# Shaping a minibinder against YtxJ

A tyrosine stands out on the target surface, flanked by a histidine and an isoleucine, with charged and polar side chains nearby. The target is the bacillithiol system redox-active protein YtxJ from Flavobacteriaceae, or possibly one domain of it.

Target sequence: MSTLFTPFTQAEQLENMLEESITKPVLIFKHSTRCGISRMVLKRFENSVEKYAQQYRLYYLDLLNYRELSNSIADKFEVVHESPQILVIKNGQVVHSASHYDILEINFEKFI

Starting binder, 79 residues: QFNLNAYAFENKEARDEAEHLESLRRAARRVRRKIQRLRRQGKDSEDNPRYRMLREQYAELRRFIGKSAARLRRLIAQQ

Predicted starting complex, target first:
């Protein structure tokens, strides 16, 4: 996993993410290291997000080890869990979600 | 109707794989819909980079679906 991303491993981090999302969009990448499509999409996504790394707060969620955490944020934001998936949060709300190849179609400028 | 087998899975690994397979199938349906939209717009030409990209994505998803289905069958057989 790239150094651009902060690991999302504890439920308490969500409060910090919501606060950060007031001043800078927060992006969570849900990733499964066991899944070939998740690895391929992540590699392509890392390349595309790099030029926006100062304008986003980037987190990754390891689905192999933290499935319950993924389920709890899916319930909280009413977004169906998929892998791979991104969520973009602004002002404490999910303003964009995308899964699989749709992840790569994100318009980063839209949320800045 | 593969989803009926998901209720019989006692192995967590098999249940996770069935869920993954369903997710891949949903992704394939979404790509198929995007291809159909291009067809309705008359943009389904091999000269159209977006059409070629969607066709390639669909082919990749079909391969992942096949691998996931095969793995699920092996996991069920091990129960």
């Amino acid at each position: 996993m790239s150094t651009l991303f902060t690991p999302f491993t504890q439920a308490e981090q969500l409060e910090n993410m919501l606060e950060e999302s007031i001043t800078k969009p927060v992006l969570i990448f849900k990733h499964s290291t066991r899944c070939g499509i998740s690895r391929m999409v992540l590699k392509r996504f890392e390349n595309s997000v790099e030029k926006y790394a100062q304008q986003y707060r980037l987190y990754y969620l390891d689905l192999l080890n933290y499935r319950e955490l993924s389920n709890s944020i899916a319930d909280k934001f009413e977004v169906v869990h998929e892998s791979p998936q991104i969520l973009v949060i602004k002002n404490g709300q999910v303003v964009h979600s995308a899964s699989h190849y749709d992840i790569l179609e994100i318009n980063f400028e839209k949320f800045i | 109707q593969f989803n009926l087998n998901a209720y019989a899975f006692e192995n967590k690994e098999a249940r996770d794989e069935a869920e993954h397979l369903e997710s891949l199938r949903r992704a394939a349906r979404r790509v198929r819909r995007k291809i159909q939209r291009l067809r309705r717009q008359g943009k389904d030409s091999e000269d159209n980079p977006r059409y070629r990209m969607l066709r390639e994505q669909y082919a990749e998803l079909r391969r992942f679906i096949g691998k996931s289905a095969a793995r699920l069958r092996r996991l069920i057989a091990q129960q």

The binder meets this site with its second and third helices. All structures here, and all gains, losses and ties, are estimated by computation rather than measured. Each candidate is built on and compared with the reference, the best design so far. Target residues are always called such; all others are the binder's.

## 1. What comes of Lys34 to Arg and Phe64 to Val?

Lys34 on helix 2 pairs with target Asp102 and Glu105, while Phe64 on helix 3 rests against target Gly36 and Ile37. Predicted binding is essentially unchanged, so the starting design remains the reference. Arg34 keeps target Asp102 and Val64 keeps target Ile37, suggesting that position 64 needs no aromatic ring.

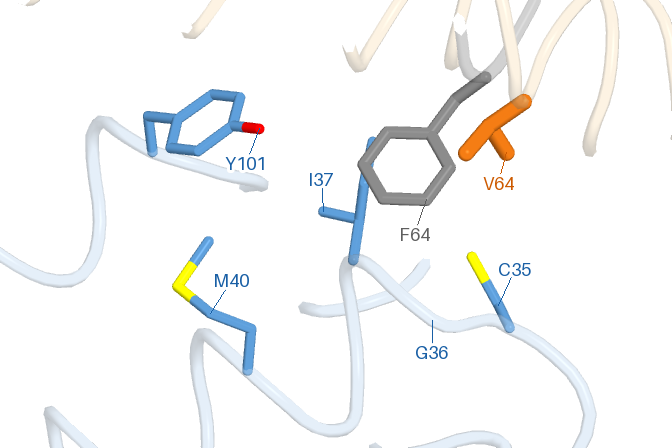
Phe64 to Val, with the old side chain gray, the new one orange, and target residues including Gly36 and Ile37 blue. In every panel, a dashed line is a polar contact in that particular model; only those that persist from model to model count as bonds in the text.

## 2. How do Arg25 to Met and Phe64 to Glu fare?

Arg25 on helix 2 has no lasting target contact; Phe64 covers target Gly36 and Ile37. The candidate comes out ahead in the prediction and becomes the reference. Met25 also lacks a partner, Glu64 lies against target Ile37, and Ser23 and Arg26 gain hydrogen bonds to the target backbone. Glutamate may suit this partly polar spot, though either substitution could be responsible.

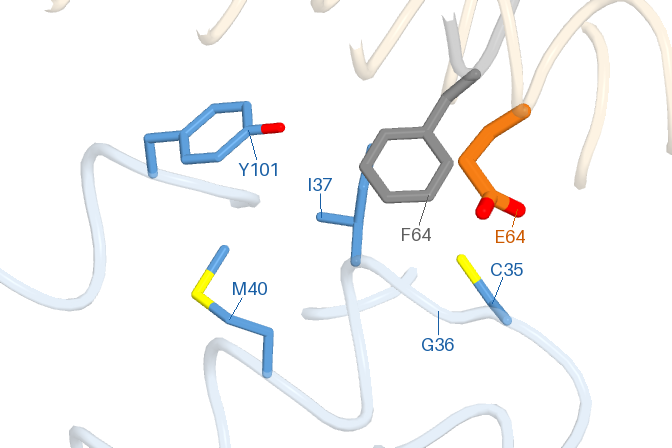
Phe64 to Glu beside target Cys35, Gly36 and Ile37.

## 3. What about Arg26 to Val and Gln57 to Ser?

Arg26 on helix 2 bonds to the backbone of target His81 and pairs with target Glu82. Gln57 on helix 3 leans on target Tyr101. Predicted binding is sharply reduced, and no reliable placement of the binder emerges. Both shorter side chains probably fail to reach the old partners.

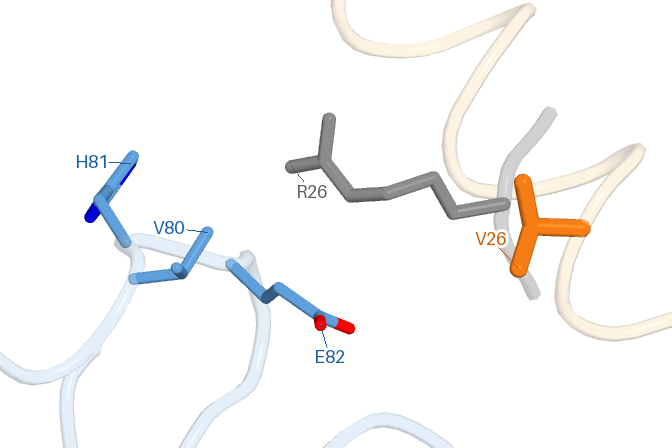
Arg26 to Val near target Val80, His81 and Glu82.

## 4. What follows from Asp16 to Tyr and Glu64 to Asp?

Asp16 on helix 2 touches target Arg67, and Glu64 touches target Ile37. The predicted effect is negative. Tyr16 adds hydrogen bonds to target Glu68 and Asn71, and Asp64 to the backbone of target Ile37. However, Ser23 and Arg26 lose their bonds to the target backbone, and Arg30 its salt bridge to target Glu82. The new contacts may come at the price of unseating helix 2.

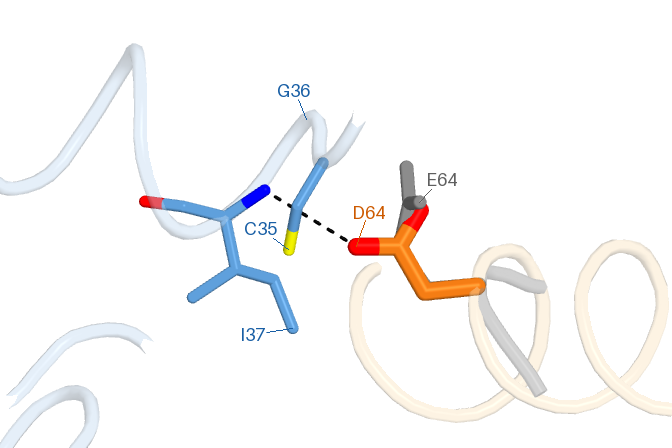
Glu64 to Asp with target Cys35, Gly36 and Ile37.

## 5. What do Glu19 to Thr and Leu61 to Phe do?

Glu19 on helix 2 forms a salt bridge with target Arg67; Leu61 on helix 3 sits against target Ile37 and Tyr101. This pair comes out behind in the prediction. Phe61 additionally reaches target His100, but Thr19 only grazes the target, and Ser23, Arg30 and Glu60 each lose a hydrogen bond. These polar losses may outweigh the added packing.

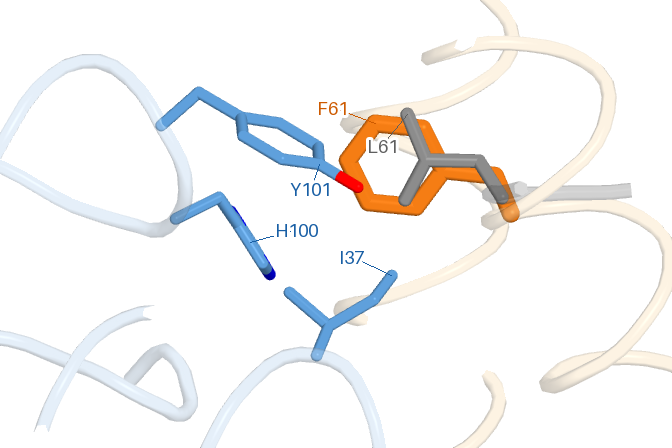
Leu61 to Phe among target Ile37, His100 and Tyr101.

## 6. Where do Lys12 to Pro and Asp16 to Asn lead?

Early in helix 2, Lys12 brushes target Arg67 and Asp16 rests against it. Predicted binding is improved, and both substitutions enter the reference. Pro12 has no steady partner, while Asn16 keeps the existing contact. The contacts explain little, although removing a positive charge near the arginine might help.

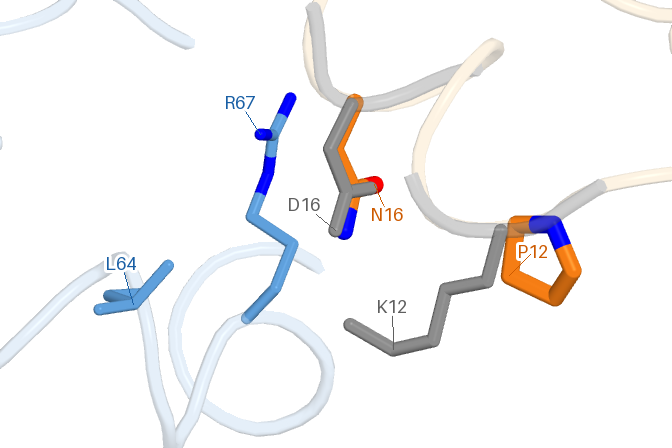
Lys12 to Pro and Asp16 to Asn near target Leu64 and Arg67.

## 7. What happens with Asn5 to Asp and Asn16 to Asp?

Asn5 on helix 1 makes no stable contact, and Asn16 lies against target Arg67. The predicted effect is neutral, so neither substitution is kept. Asp16 gains a salt bridge and a backbone hydrogen bond with that arginine. Such pairing may do little more than repay the cost of displacing water.

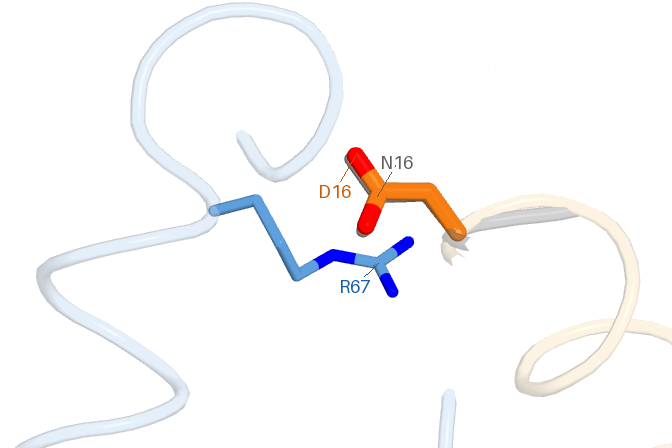
Asn16 to Asp beside target Arg67.

## 8. How do His20 to Met and Arg30 to Ser compare?

On helix 2, His20 contacts target Cys35 and hydrogen-bonds to target Ser83, while Arg30 bonds to target His100. Predicted binding is reduced. Met20 retains the cysteine contact without the hydrogen bond, and Ser30 loses touch with the target. Either missing polar link could account for the decline.

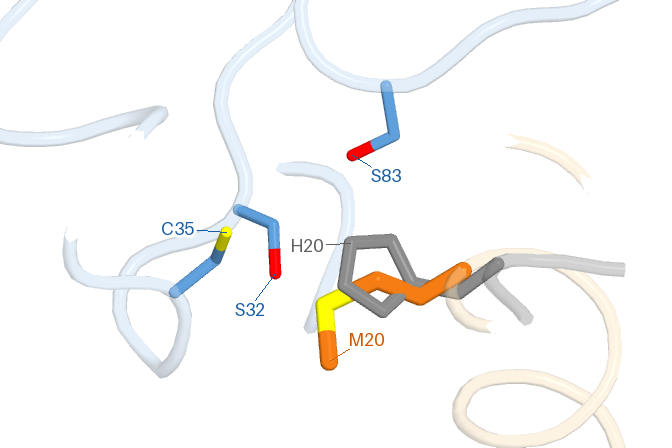
His20 to Met among target Ser32, Cys35 and Ser83.

## 9. What results from Glu19 to Val and Glu60 to Ala?

Glu19 pairs with target Arg67. Glu60 on helix 3 touches target Ile37 and hydrogen-bonds to target Tyr101. The candidate falls behind in the prediction. Both replacements make only glancing contacts. Lost interactions may matter, as may valine's branched side chain, which is poorly suited to helices.

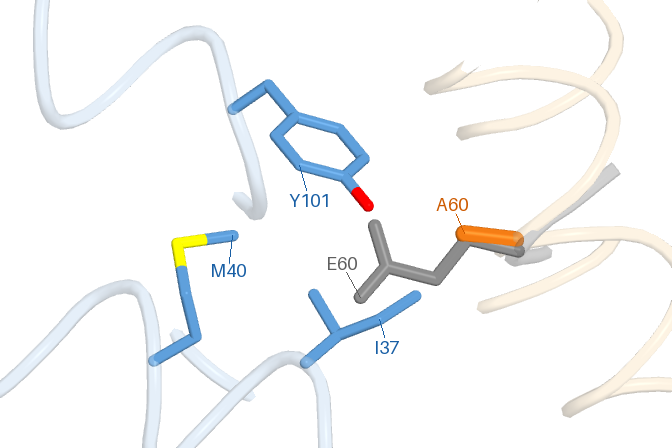
Glu60 to Ala near target Ile37, Met40 and Tyr101.

## 10. And Glu19 to Leu with Glu60 to Tyr?

Again, Glu19 starts out engaging target Arg67, and Glu60 target Ile37 and Tyr101. The predicted effect is strongly negative, with no dependable model of the complex. Bulky, uncharged side chains may fit poorly here, but there are no contacts to confirm it.

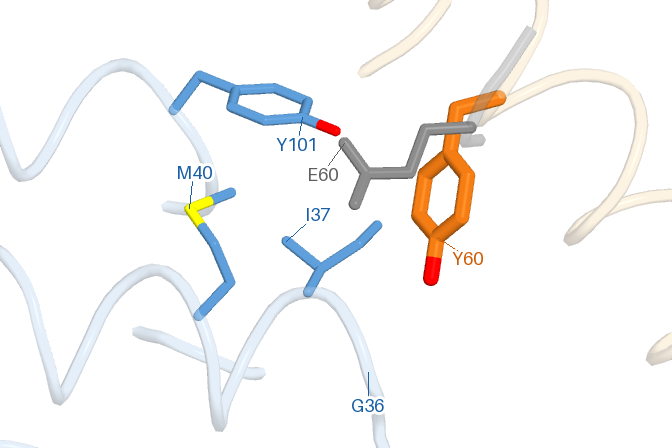
Glu60 to Tyr with target Ile37, Met40 and Tyr101.

## 11. What comes of Ala27 to Gly and Leu61 to Phe?

Ala27 on helix 2 sits against target His100, and Leu61 against target Ile37 and Tyr101. The pair comes out ahead in the prediction and is carried forward. Gly27 only skims the histidine, Phe61 contacts all three target residues, and Ser23 gains a backbone hydrogen bond to target His100. Glycine may make room for the ring, which in candidate 5 shares this space with alanine; neither substitution is tested alone.

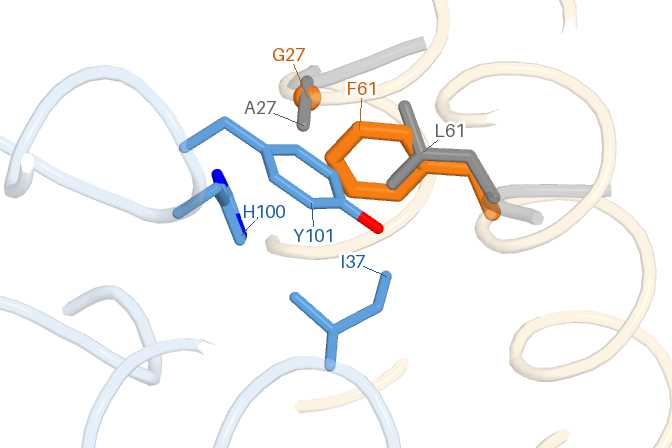
Ala27 to Gly and Leu61 to Phe beside target Ile37, His100 and Tyr101.

## 12. How do Glu60 to Ala and Arg71 to Trp fare?

Glu60 touches target Ile37, while Arg71 on helix 3 lies against the like-charged target Arg34. Predicted binding is about the same, and the reference stands. Ala60 still meets the isoleucine; Trp71 hardly reaches the arginine. Glu60 thus seems dispensable here, which casts suspicion on Val19 in candidate 9.

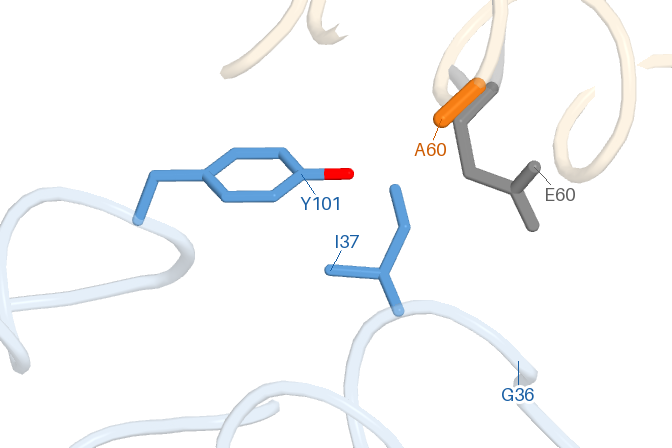
Glu60 to Ala beside target Gly36, Ile37 and Tyr101.

## 13. What about Arg74 to Ala and Gln78 to Ala?

Both residues lie late in helix 3 without a steady target partner. The candidate comes out level in the prediction and is not adopted. The alanines also stay clear of the target, which probably explains the tie.

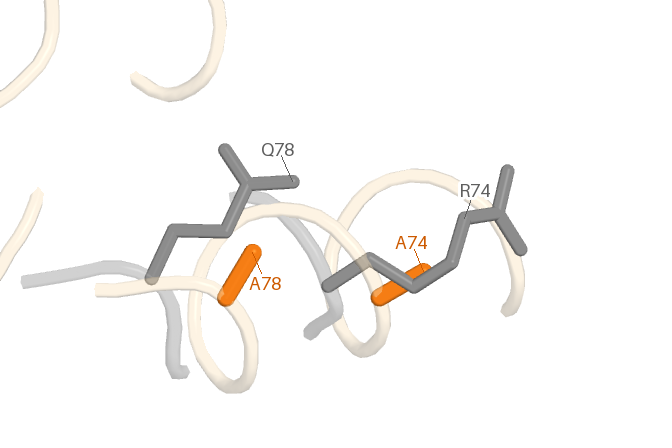
Arg74 to Ala and Gln78 to Ala, with no target residue near enough to draw.

## 14. What do Asn16 to Tyr and Gln57 to Trp do?

Asn16 contacts target Arg67, including through a backbone hydrogen bond, and Gln57 rests on target Tyr101. Predicted binding is greatly reduced. Both rings keep those partners and Tyr16 adds target Leu63, but the hydrogen bond disappears, along with Glu19's salt bridge. Extra bulk at either position may disturb the fit.

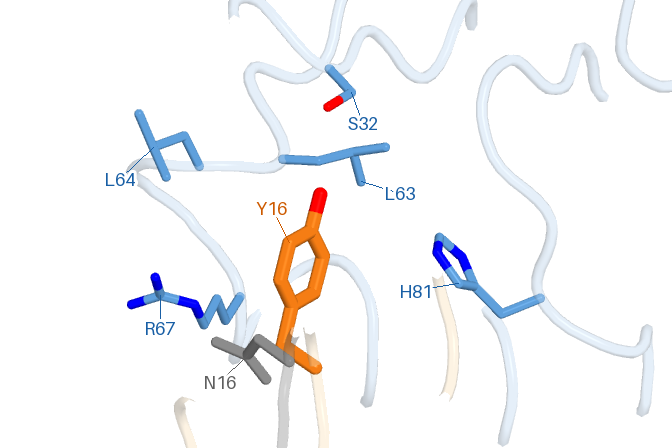
Asn16 to Tyr near target Leu63, Arg67 and His81.

## 15. Where do Asn16 to Gly and Glu19 to Ala lead?

Both residues hold target Arg67, Asn16 by packing and a backbone hydrogen bond, Glu19 by a salt bridge. The predicted effect is neutral, leaving the reference in place. Gly16 and Ala19 make only faint contacts, so this grip appears optional. The earlier setbacks involving position 19 may reflect the shapes introduced or the accompanying substitutions.

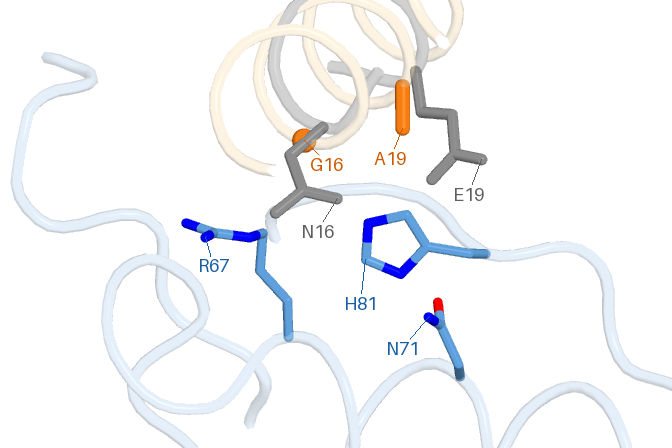
Asn16 to Gly and Glu19 to Ala near target Arg67, Asn71 and His81.

## 16. What happens with Asn16 to Asp and Ser23 to Tyr?

Asn16 meets target Arg67. Ser23 nestles against target Glu82 and hydrogen-bonds to target His100 and the backbone of target Ser83. The candidate comes out far behind in the prediction and cannot be placed with confidence. Since Asp16 is tolerated in candidate 7, the likely cause is tyrosine crowding a serine-sized space.

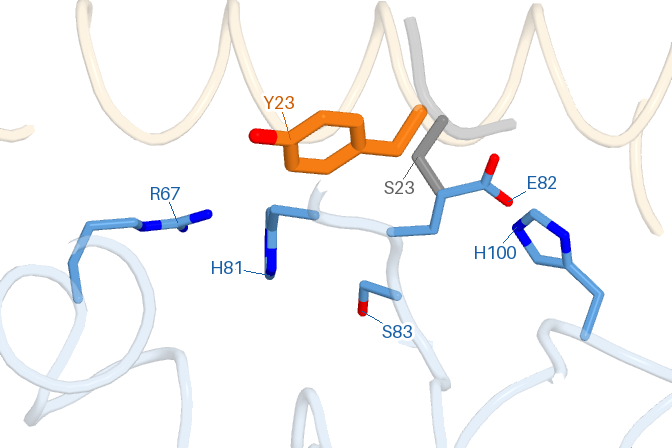
Ser23 to Tyr among target Glu82, Ser83 and His100.

## 17. What follows from Asn16 to Gln and Gln57 to Leu?

Asn16 lies against target Arg67, and Gln57 against target Tyr101. The predicted effect is heavily negative. Leu57 adds target Ile37 and Met40, but Gln16 scarcely meets the arginine, and His20 loses target Cys35 and Ser83. New hydrophobic contacts on helix 3 may tilt helix 2 away from its partners.

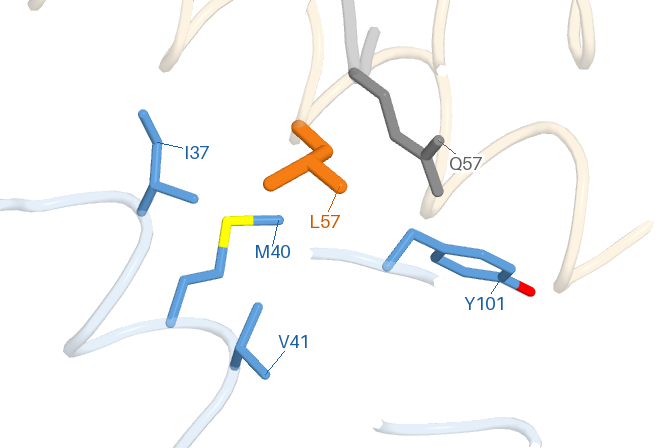
Gln57 to Leu beside target Ile37, Met40 and Tyr101.

## 18. How do His20 to Thr and Arg71 to Met compare?

His20 engages target Cys35 and Ser83; Arg71 abuts target Arg34. Predicted binding is reduced. Thr20 loses both partners, and Met71 removes a possible repulsion but makes little contact. Because candidate 12 tolerates replacing Arg71, losing the histidine is the likelier cause.

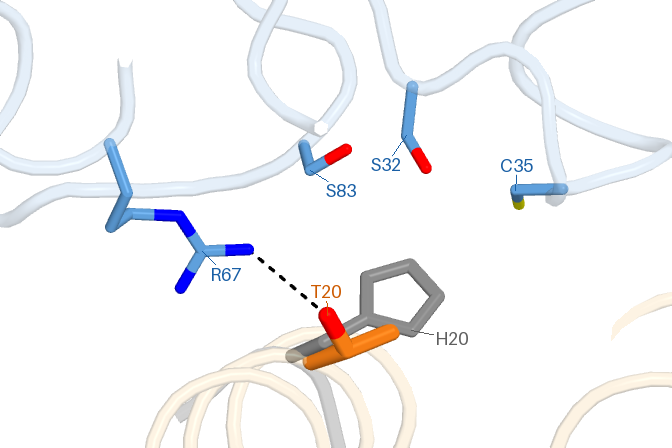
His20 to Thr near target Cys35, Arg67 and Ser83.

## 19. What results from Gln57 to Arg and Glu60 to Lys?

Gln57 touches target Tyr101, and Glu60 target Ile37. This candidate lands far behind in the prediction, without a trustworthy bound arrangement. Two long, positive side chains may be ill suited to this largely hydrophobic patch.

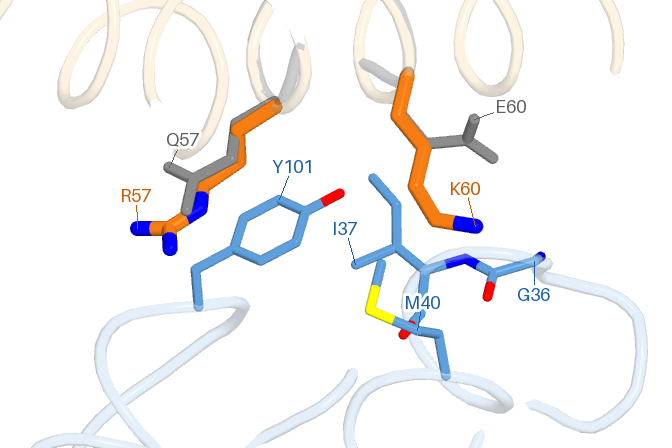
Gln57 to Arg and Glu60 to Lys, overlaid on the reference's pose, near target Ile37, Met40 and Tyr101.

## What does this target want from a binder?

Candidate 11 is the best design, with a confidently modelled interface and predicted binding far better than at the start. It carries Pro12, Asn16, Met25, Gly27, Phe61 and Glu64.

Final sequence: QFNLNAYAFENPEARNEAEHLESLMRGARRVRRKIQRLRRQGKDSEDNPRYRMLREQYAEFRREIGKSAARLRRLIAQQ

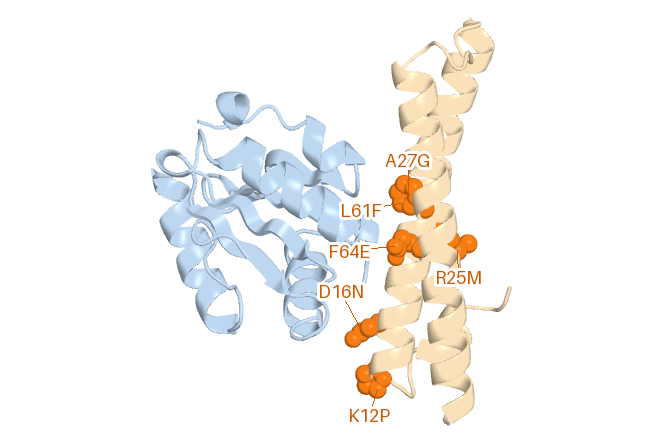
The final complex, with the target pale blue, the binder pale orange, and side chains that differ from the start as orange spheres.

On helix 2, the predictions favor a closely fitted polar network: histidine at 20 for target Cys35 and Ser83, a small hydrogen-bonding serine at 23, and arginines at 26 and 30 reaching target Glu82 and its neighbors.

On helix 3, they favor Phe61 against target Ile37, His100 and Tyr101, together with Gly27 on the adjacent helix. They also favor glutamine at 57 beside the tyrosine, and glutamate at 64, which in the final model bonds to the backbone of target Gly36. Substitutions come in pairs throughout, so these individual preferences remain inferences.

The contacts at 16, 19, 60 and 71 appear more expendable. The predictions disfavor candidates that enlarge 16 or 23, put a branched residue at 19 or tyrosine or lysine at 60, or replace His20 or Gln57. Overall, they favor preserving helix 2's hydrogen bonds over adding contacts at their expense.